Redesigning a Minibinder for an Archaeal NusA-like KH Domain Protein

The surface that this binder covered lay mostly near the N-terminus of its target, a NusA-like KH domain protein from Archaea. It took in an opening loop, a helix with both greasy and polar side chains, and neighbouring strands bearing acidic residues. The binder, a helical protein of 70 residues, met it with its first and third helices.

Target sequence: MKITISQEDLQTMALFEKMAKTTVVDYFKSDDELNFVVECRNLSDVIGPQGKRINEIKSRFGHNIKVFKYSPEIKEFTENVLPVPLKTFELSEKQGKKTVMISVEQKDKSLAIGREGKTIKNASALLKRVFGVDEVRLL

Starting binder sequence: MSKKSSAEKEEILSDLKMLIRYLARRGFPPDAVAEAEELYKKLRKSTGGDSKLFKEFRKLLSEIQTAHSQ

The predicted pose of the binder on its target:
């Protein structure tokens, strides 16, 4: 298992839950950004009107914050963490290795990958952390 | 009993509650979840000697941090 959790991480998650009035499923810091996976009915409740709540939280933590809606369904979660709709989704499990293979419309490929691949790398990290996915392939 | 010792106990109880939920949701082995739950129960009901239980908490976090596979 590749996941570690510190006391500081636990306290960061707890503070975010208090301020955002939500349940945090996972948290990690990457590229000086704080990433929260949350259990909520609507992500807008976490963000607040005109982004007021999330901006207050950003100010309190001193870092940019990204929030992703948790789903117990891996396809739905994948859709929640990407900025564009999926065209296809397949999950393959061979010899204990989980591979998610996705495609998007050609016009959306650049957005799905992101600058220097940061968007697809972050989605891969989220899928690895939450669902134990070993590899994400954008077809 | 000192105010700092009582404050540390409450902090660790809160941290343990979060840890238990996190481990369960992240699919850690049931033994790891059970160890965290047992420590929470011990600390919640403790009437003294909490420093040993605080040490157990720090050891548990260290073991989790080193348990991931390559």
């Amino acid at each position: 298992m590749k996941i570690t959790i510190s006391q500081e991480d636990l306290q960061t998650m707890a503070l975010f839950e208090k301020m955002a009035k939500t349940t945090v499923v996972d948290y990690f810091k990457s590229d000086d950004e704080l990433n929260f996976v949350v259990e909520c009915r609507n992500l807008s409740d976490v963000i607040g009107p005109q982004g007021k709540r999330i901006n207050e939280i950003k100010s309190r933590f001193g870092h940019n914050i990204k929030v992703f809606k948790y789903s117990p369904e891996i396809k739905e979660f994948t859709e929640n963490v990407l900025p564009v709709p999926l065209k296809t989704f397949e999950l393959s499990e061979k010899q204990g290795k989980k591979t998610v293979m996705i495609s998007v419309e050609q016009k959306d490929k650049s957005l799905a990958i992101g600058r220097e691949g940061k968007t697809i790398k972050n989605a891969s990290a989220l899928l690895k952390r939450v669902f134990g996915v070993d590899e994400v392939r954008l077809l | 009993m000192s105010k700092k010792s009582s404050a540390e106990k409450e902090e660790i109880l809160s941290d343990l509650k979060m840890l238990i939920r996190y481990l369960a949701r992240r699919g850690f082995p049931p033994d790891a979840v059970a160890e965290a739950e047992e420590l929470y129960k011990k600390l919640r009901k403790s009437t003294g000697g909490d420093s040993k239980l605080f040490k157990e908490f720090r050891k548990l976090l260290s073991e989790i941090q080193t348990a991931h596979s390559q």

Every structure and every effect on binding described here was computed, and none was measured. Each round made one or more changes to the parent, meaning the best design up to that point, and was compared with it.

Round 1. F28Y added a hydroxyl to the binder's Phe28, a loop residue with no lasting contact with the target. The change was predicted to be neutral and was not kept. Tyr28 likewise found no steady partner, which probably explained the indifference. Elsewhere, the binder's Gln65 lost its hydrogen bond to the backbone of target Ile5, at no apparent cost.

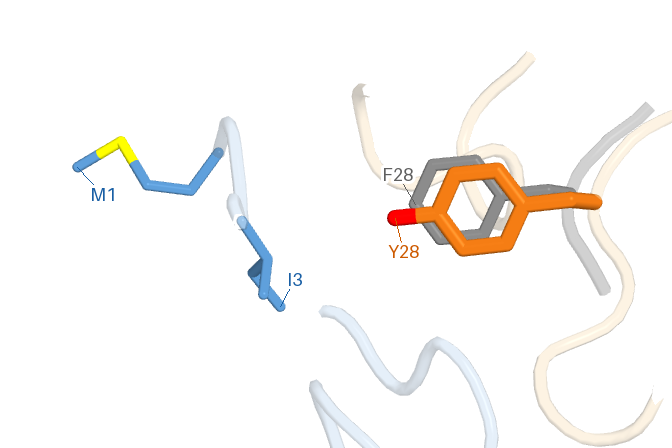
F28Y is shown near target Met1 and Ile3, with the old side chain in gray, the new one in orange and the target's residues in blue. Each close-up shows one of several predicted models, with close polar atoms joined by dashes; some don't hold up in repeat predictions, and the text doesn't count them.

Round 2. R21I, Y22F and F57W were made together. In the parent, Arg21 formed a salt bridge with target Glu17, Tyr22 lay against target Ile5 and Met13, and Phe57 rested on target Gln7. The variant was a far poorer predicted binder and was dropped. It could not be placed reliably on the target, so there were no new contacts to read. Losing the charge pair may have mattered, but the three effects could not be separated.

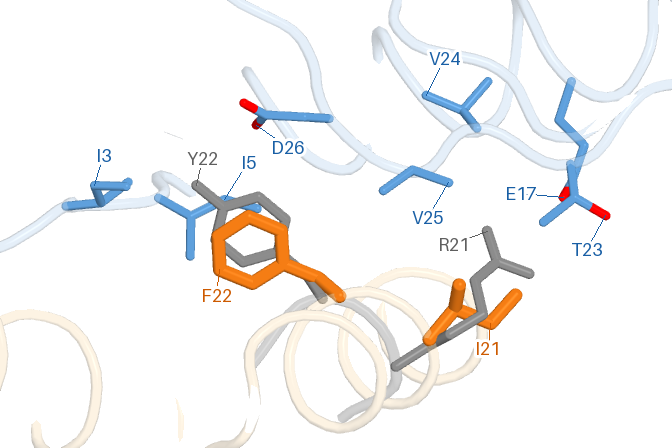
Y22F and R21I are shown with target residues including Ile5, Glu17 and Asp26.

Round 3. Q65M altered the binder's third helix, where Gln65 leaned on target Thr4 and hydrogen-bonded to the backbone of target Ile5. This was predicted to be deleterious, and the starting design remained the parent. Met65 made no consistent contact. Since the hydrogen bond had vanished harmlessly in round 1, a poorer overall fit to the target's opening loop seemed a likelier cause than that bond alone.

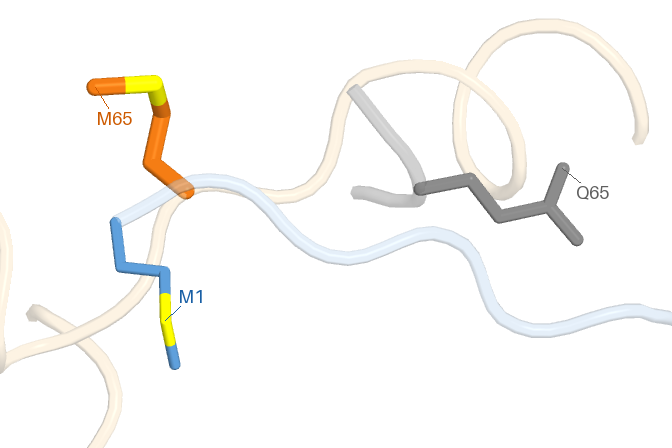
Q65M is shown near target Met1, with the old binder superimposed on the new pose.

Round 4. L19F, Y22H and Q65E replaced the binder's Leu19, which touched target Leu10, along with Tyr22 and Gln65, both in contact with target Ile5. The combination was predicted to be strongly deleterious and was discarded. No trustworthy model of the complex emerged. A bulkier residue at 19, a smaller and more polar ring at 22 and a new negative charge at 65 were all possible culprits.

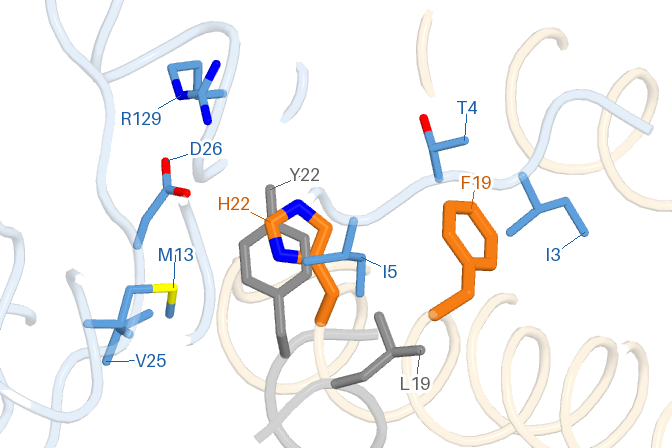
Y22H and L19F are shown with target residues including Ile5, Met13 and Asp26.

Round 5. Y22W, R58H and H68A came next. The binder's Tyr22 sat on target Ile5 and Met13, Arg58 had no steady partner, and His68 only grazed the target's first three residues. The result was a better predicted binder and became the parent, carrying all three changes forward. Trp22 kept both contacts and added a hydrogen bond to target Asp26, while His58 and Ala68 merely brushed the target. The binder's Arg25 also settled against target Val25, and Gln65 lost its backbone hydrogen bond. Tryptophan, with a broad face and a ring NH, plausibly suited a greasy patch edged by an acid, though it was not tested alone.

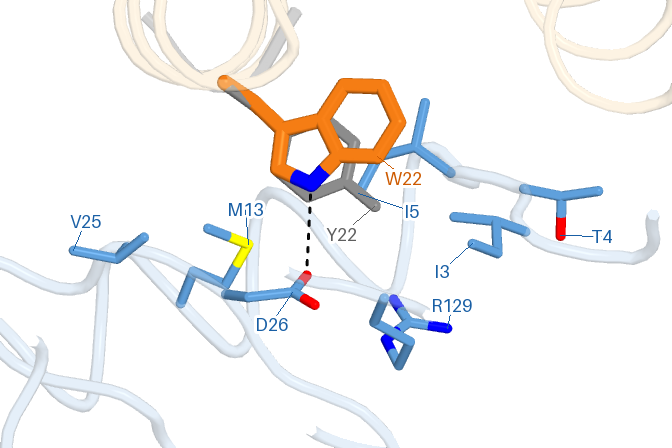
Y22W is shown with target residues including Ile3, Ile5, Met13 and Asp26.

Round 6. I64V trimmed one carbon from the binder's Ile64, which was only just within reach of target Ile5. The predicted effect was neutral, so the parent stood. Val64 made the same glancing contact, suggesting that little depended on that carbon.

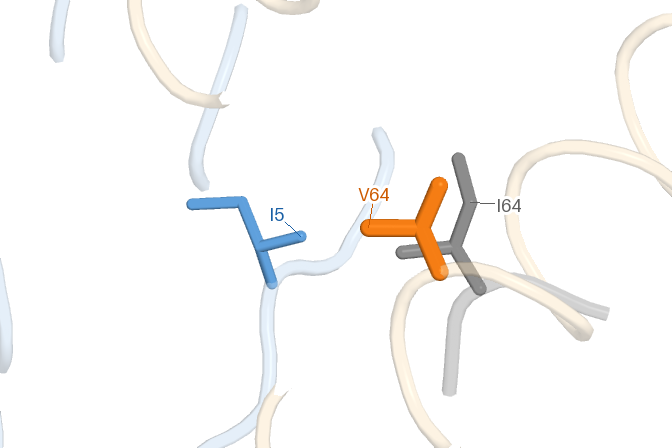
I64V is shown beside target Ile5.

Round 7. D15N, R25K and F57L were combined. The binder's Asp15 hydrogen-bonded to target Gln7 and Gln11 and touched Leu10 and Gln11, Arg25 lay on target Val25 and paired with Glu39, and Phe57 covered target Gln7. A much poorer predicted binder resulted, and it was set aside. Asn15 kept only the Leu10 contact. Lys25 preserved the salt bridge and reached target Tyr70, and Leu57 still met Gln7. The binder's Trp22 also slipped off target Met13. The lost hydrogen bonds at 15 were a reasonable suspect, since an amide accepts them less strongly than a carboxylate, but the other changes could have contributed.

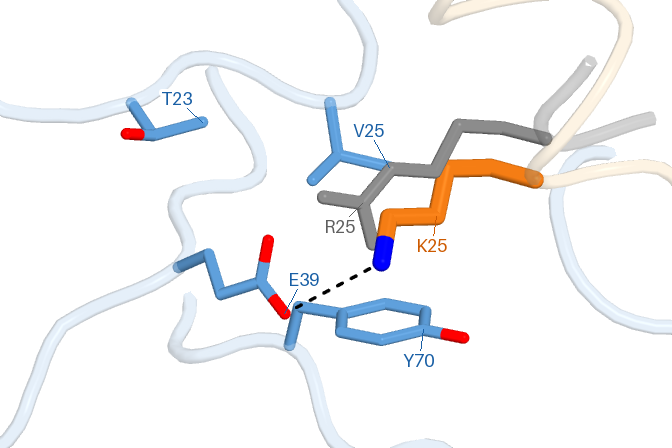
R25K is shown with target Thr23, Val25, Glu39 and Tyr70.

Round 8. R21L was made alone, at a binder arginine that both paired with target Glu17 and donated a hydrogen bond to the backbone of target Val24. It was predicted to be highly deleterious and was not adopted. Leu21 held no steady contact. A short hydrocarbon can supply neither interaction, so the loss probably reflected the value of arginine's reach and polar tip.

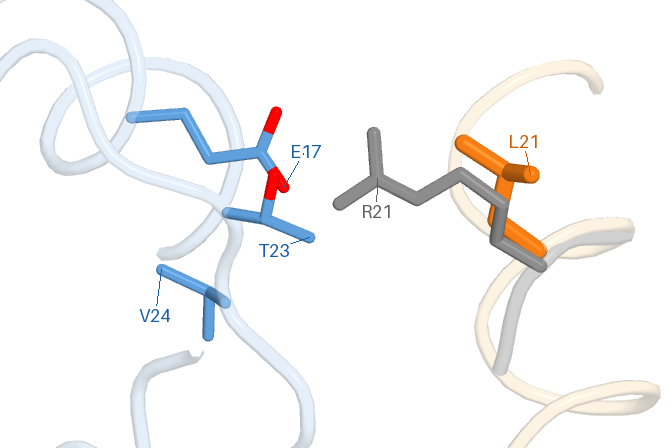
R21L is shown with target Glu17, Thr23 and Val24.

Round 9. F57G removed the binder ring that rested on target Gln7. The variant was a far poorer predicted binder, leaving the parent in place. Gly57 had no stable contact, and the binder's Gln65 came away from target Thr4. Beyond the missing ring, glycine's tendency to weaken helices may have unsettled this side of the binder.

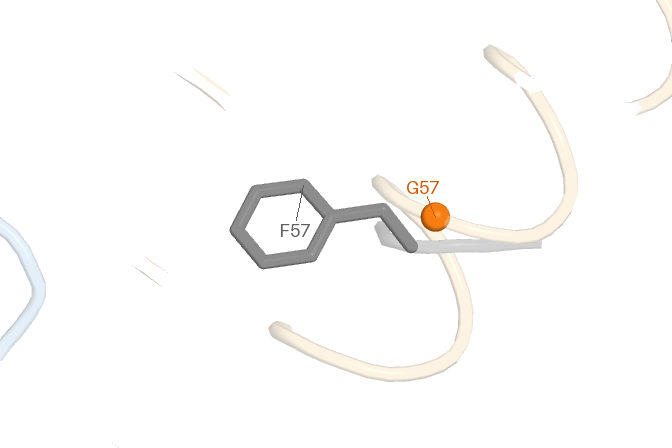
F57G is shown with the old binder superimposed on the new pose and no target residue near enough to draw.

Round 10. R21K, R26E and F57Q altered three binder contacts: Arg21 with target Glu17 and Val24, Arg26 in a salt bridge with target Asp26, and Phe57 on target Gln7. Together they were predicted to be severely deleterious, and none was kept. The variant's position on the target was too uncertain to interpret. An acid facing Asp26 would be expected to repel it, although that need not have been the whole cause.

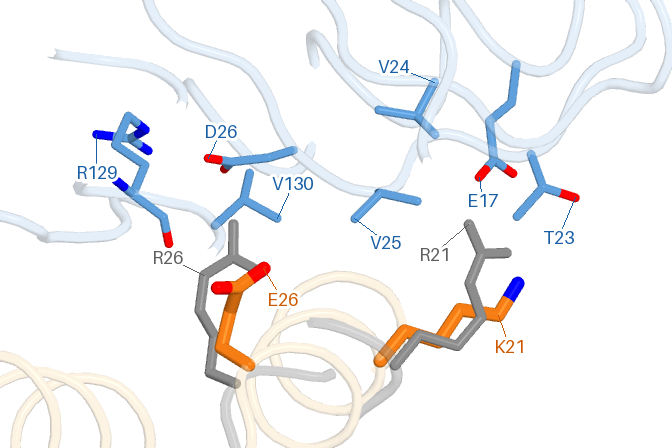
R26E and R21K are shown with target residues including Glu17, Asp26 and Arg129, with the variant superimposed on the parent's pose.

Round 11. E11Y, D15V and H58W all faced the target's first helix. The binder's Glu11 hydrogen-bonded to target Gln11, Asp15 bonded to both Gln7 and Gln11, and His58 skimmed Gln7. This design was a much poorer predicted binder and was abandoned. Tyr11 bonded to both glutamines, Val15 touched only target Leu10, and Trp58 lay against Gln7, which the binder's Phe57 no longer contacted. The new rings may have displaced a better arrangement, or may have failed to make up for losing Asp15.

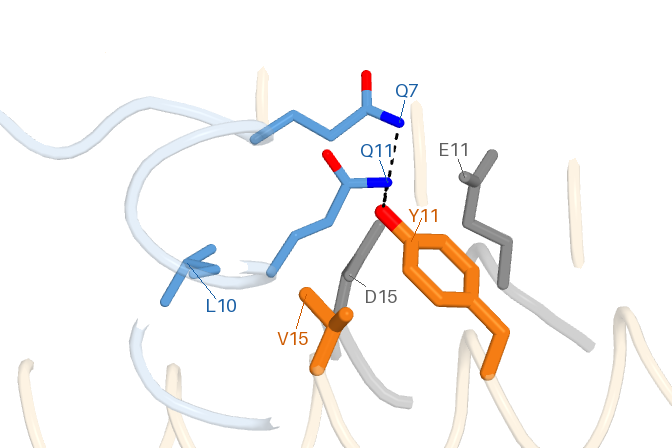
D15V and E11Y are shown with target Gln7, Leu10 and Gln11.

Round 12. R25H exchanged the binder arginine that lay along target Val25 and formed a salt bridge with Glu39. The prediction was neutral, and the parent was retained. His25 touched target Val25 and Tyr70 and made a hydrogen bond to Glu39, while the binder's Arg21 gained contacts with target Thr23 and Val25. The salt bridge therefore appeared replaceable.

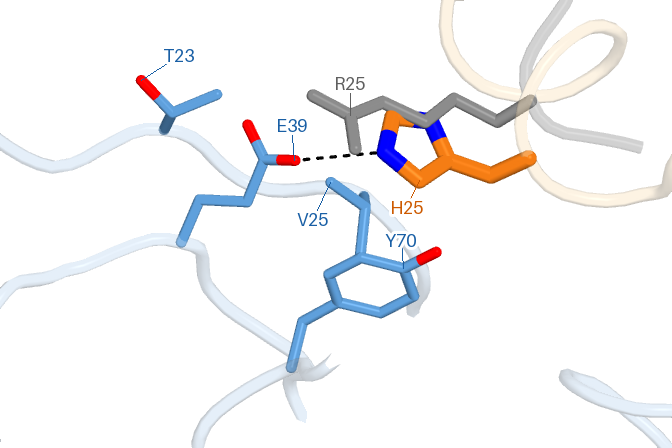
R25H is shown with target Thr23, Val25, Glu39 and Tyr70.

Round 13. L19I swapped the binder's Leu19, in contact with target Leu10, for its isomer. The change was predicted to be strongly deleterious and was rejected. Ile19 touched both Leu10 and Ile5 on the target, but the binder's Asp15 lost its hold on target Gln11, and Trp22 left target Met13. Isoleucine branches closer to the backbone, and that shape may have pushed its neighbours out of position.

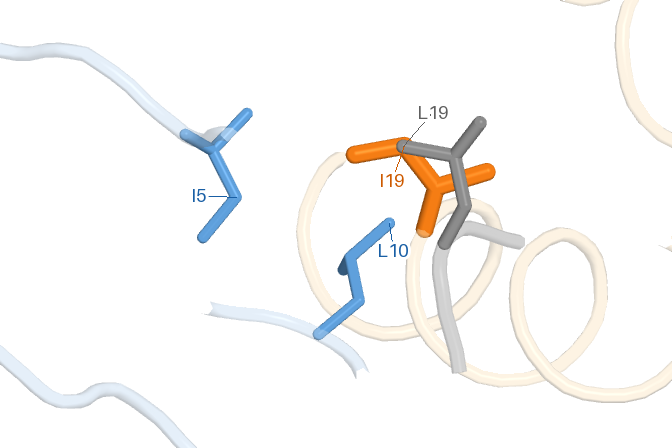
L19I is shown with target Ile5 and Leu10.

Round 14. R25Q, F57Y and I64Q put more neutral polar groups on the binder, where Arg25 had met target Val25 and Glu39, Phe57 had met Gln7, and Ile64 had brushed Ile5. The outcome was a far poorer predicted binder, which went no further. Gln25 stayed on Val25 and hydrogen-bonded to target Tyr70, Tyr57 only skimmed target Gln7 and Leu10, and Gln64 remained marginal. The binder's Asp15 also lost target Gln11. Looser packing at 57 would have been consistent with round 9, but no single change could be blamed.

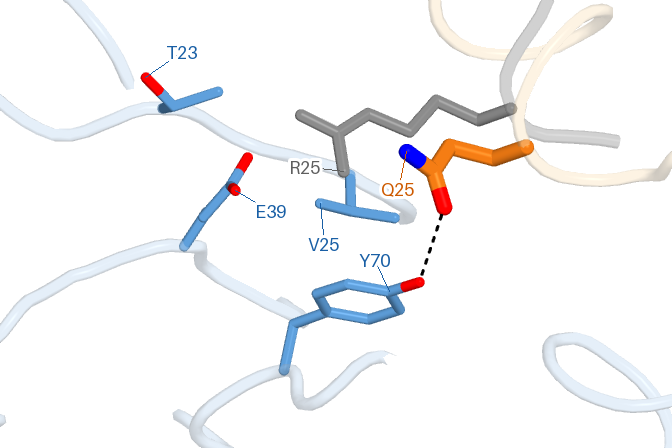
R25Q is shown with target Thr23, Val25, Glu39 and Tyr70.

Round 15. R21E reversed the charge of the binder's Arg21, partner to target Glu17 and the Val24 backbone. It was predicted to be deleterious, and arginine stayed. Glu21 lost both interactions and sat near the like charge of Glu17. Losing those interactions was the likely common cause here and in round 8, though the contacts did not explain why leucine had fared worse.

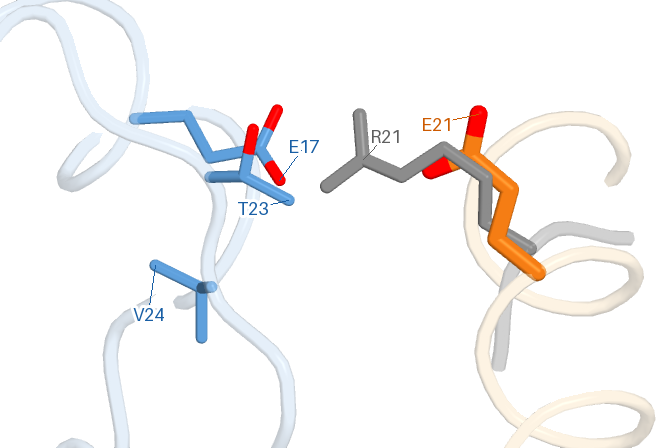
R21E is shown with target Glu17, Thr23 and Val24.

Round 16. R25I placed a branched hydrocarbon where the binder's Arg25 had touched target Val25 and paired with Glu39. This change was predicted to be beneficial, and the variant became the parent. Ile25 gave up the salt bridge and nestled against target Val25 and Tyr70. The binder's Arg21 gained target Thr23 and Val25, and Trp22 pressed against target Asp26, although Asp15 let go of target Gln11. Histidine had reached the same two residues without a gain, so a compact nonpolar side chain probably suited this patch better than a polar one.

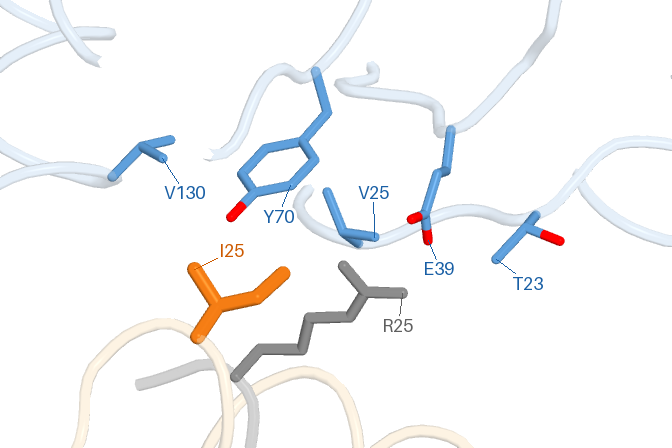
R25I is shown with target Thr23, Val25, Glu39, Tyr70 and Val130.

Round 17. D15Q, M18V and I25F all fell in the binder's first helix. Asp15 bonded to target Gln7 and touched Leu10, Met18 spanned target Leu10, Met13, Ala14 and Glu17, and Ile25 lay on target Val25 and Tyr70. The set was predicted to be neutral and was not carried forward. Gln15 kept the Gln7 bond and touched target Gln11, Val18 fell short of Glu17, and Phe25 extended to target Val130. The binder's Phe57 and Leu61 gained target Leu10, while Trp22 lost Met13 and Glu11 lost its bond to Gln11. Gains and losses may have cancelled.

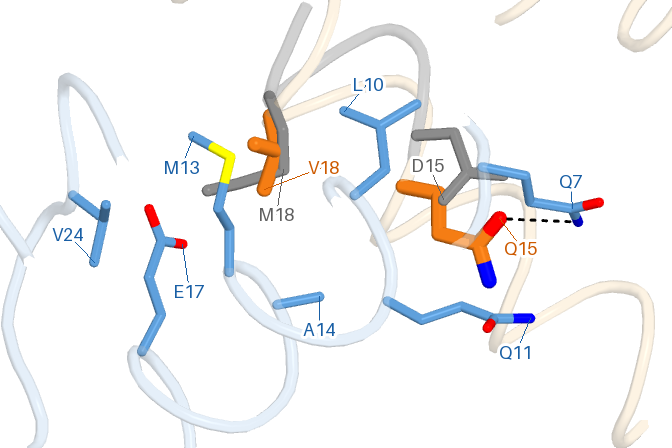
M18V and D15Q are shown with target residues including Gln7, Leu10, Met13 and Glu17.

Round 18. E11D, R21W and R26N were introduced together. In the parent, Glu11 bonded to target Gln11, and Arg21 engaged target Glu17 and the strand from Thr23 to Val25. The binder's Arg26 paired with target Asp26 and bonded to the backbone of target Arg129, despite their like charges. The variant was a much poorer predicted binder and was dropped. It yielded no dependable pose. Removing both arginines from beside the target's acids was a plausible cause, though the changes were not separated.

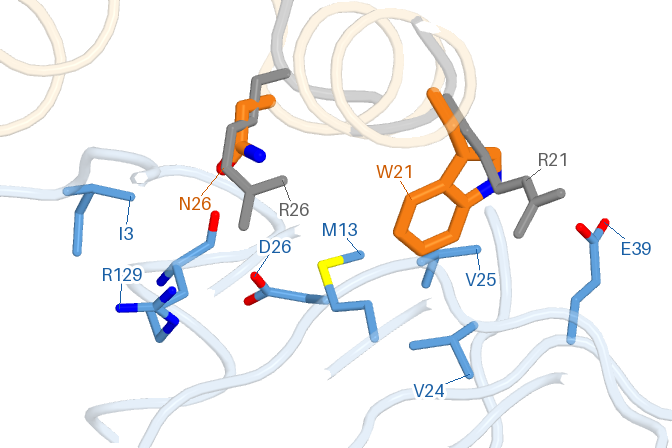
R21W and R26N are shown with target residues including Val24, Asp26 and Arg129, with the variant superimposed on the parent's pose.

The best design overall was the one from round 16, carrying Y22W, R25I, R58H and H68A. It was a far better predicted binder than the starting design, and its interface was modelled with confidence.

Final binder sequence: MSKKSSAEKEEILSDLKMLIRWLAIRGFPPDAVAEAEELYKKLRKSTGGDSKLFKEFHKLLSEIQTAASQ

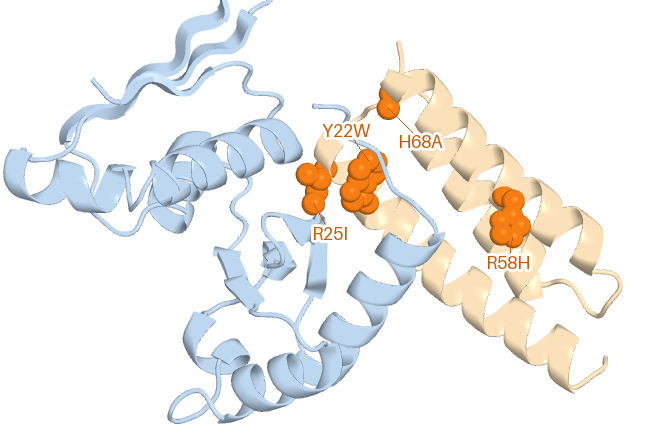
The final complex is shown with the target in pale blue, the binder in pale orange and the side chains that differ from the start as orange spheres.

For this target, the predictions favored an interface carried mainly by the binder's first helix, with a greasy centre and polar edges. At the centre, Met18 and Leu19 covered target Leu10, and Trp22 spread over target Ile5 and Met13 while bonding to Asp26. Shape seemed to matter at 19, where even isoleucine was strongly disfavored. The support for tryptophan at 22 was less direct, because it arrived with two other changes. At binder position 25, nonpolar isoleucine on target Val25 and Tyr70 was preferred to a salt bridge with Glu39.

At the edges, the predictions favored arginine at binder position 21, reaching target Glu17 and the Val24 backbone. They also leaned toward arginine at 26, opposite target Asp26, and a hydrogen-bond partner for target Gln7 at 15, although those positions were changed only in combinations. On the binder's third helix, Phe57 and Leu61 rested on target Gln7. The substitutions that the predictions most clearly advised against were leucine or glutamate at 21, isoleucine at 19, glycine at 57 and methionine at 65.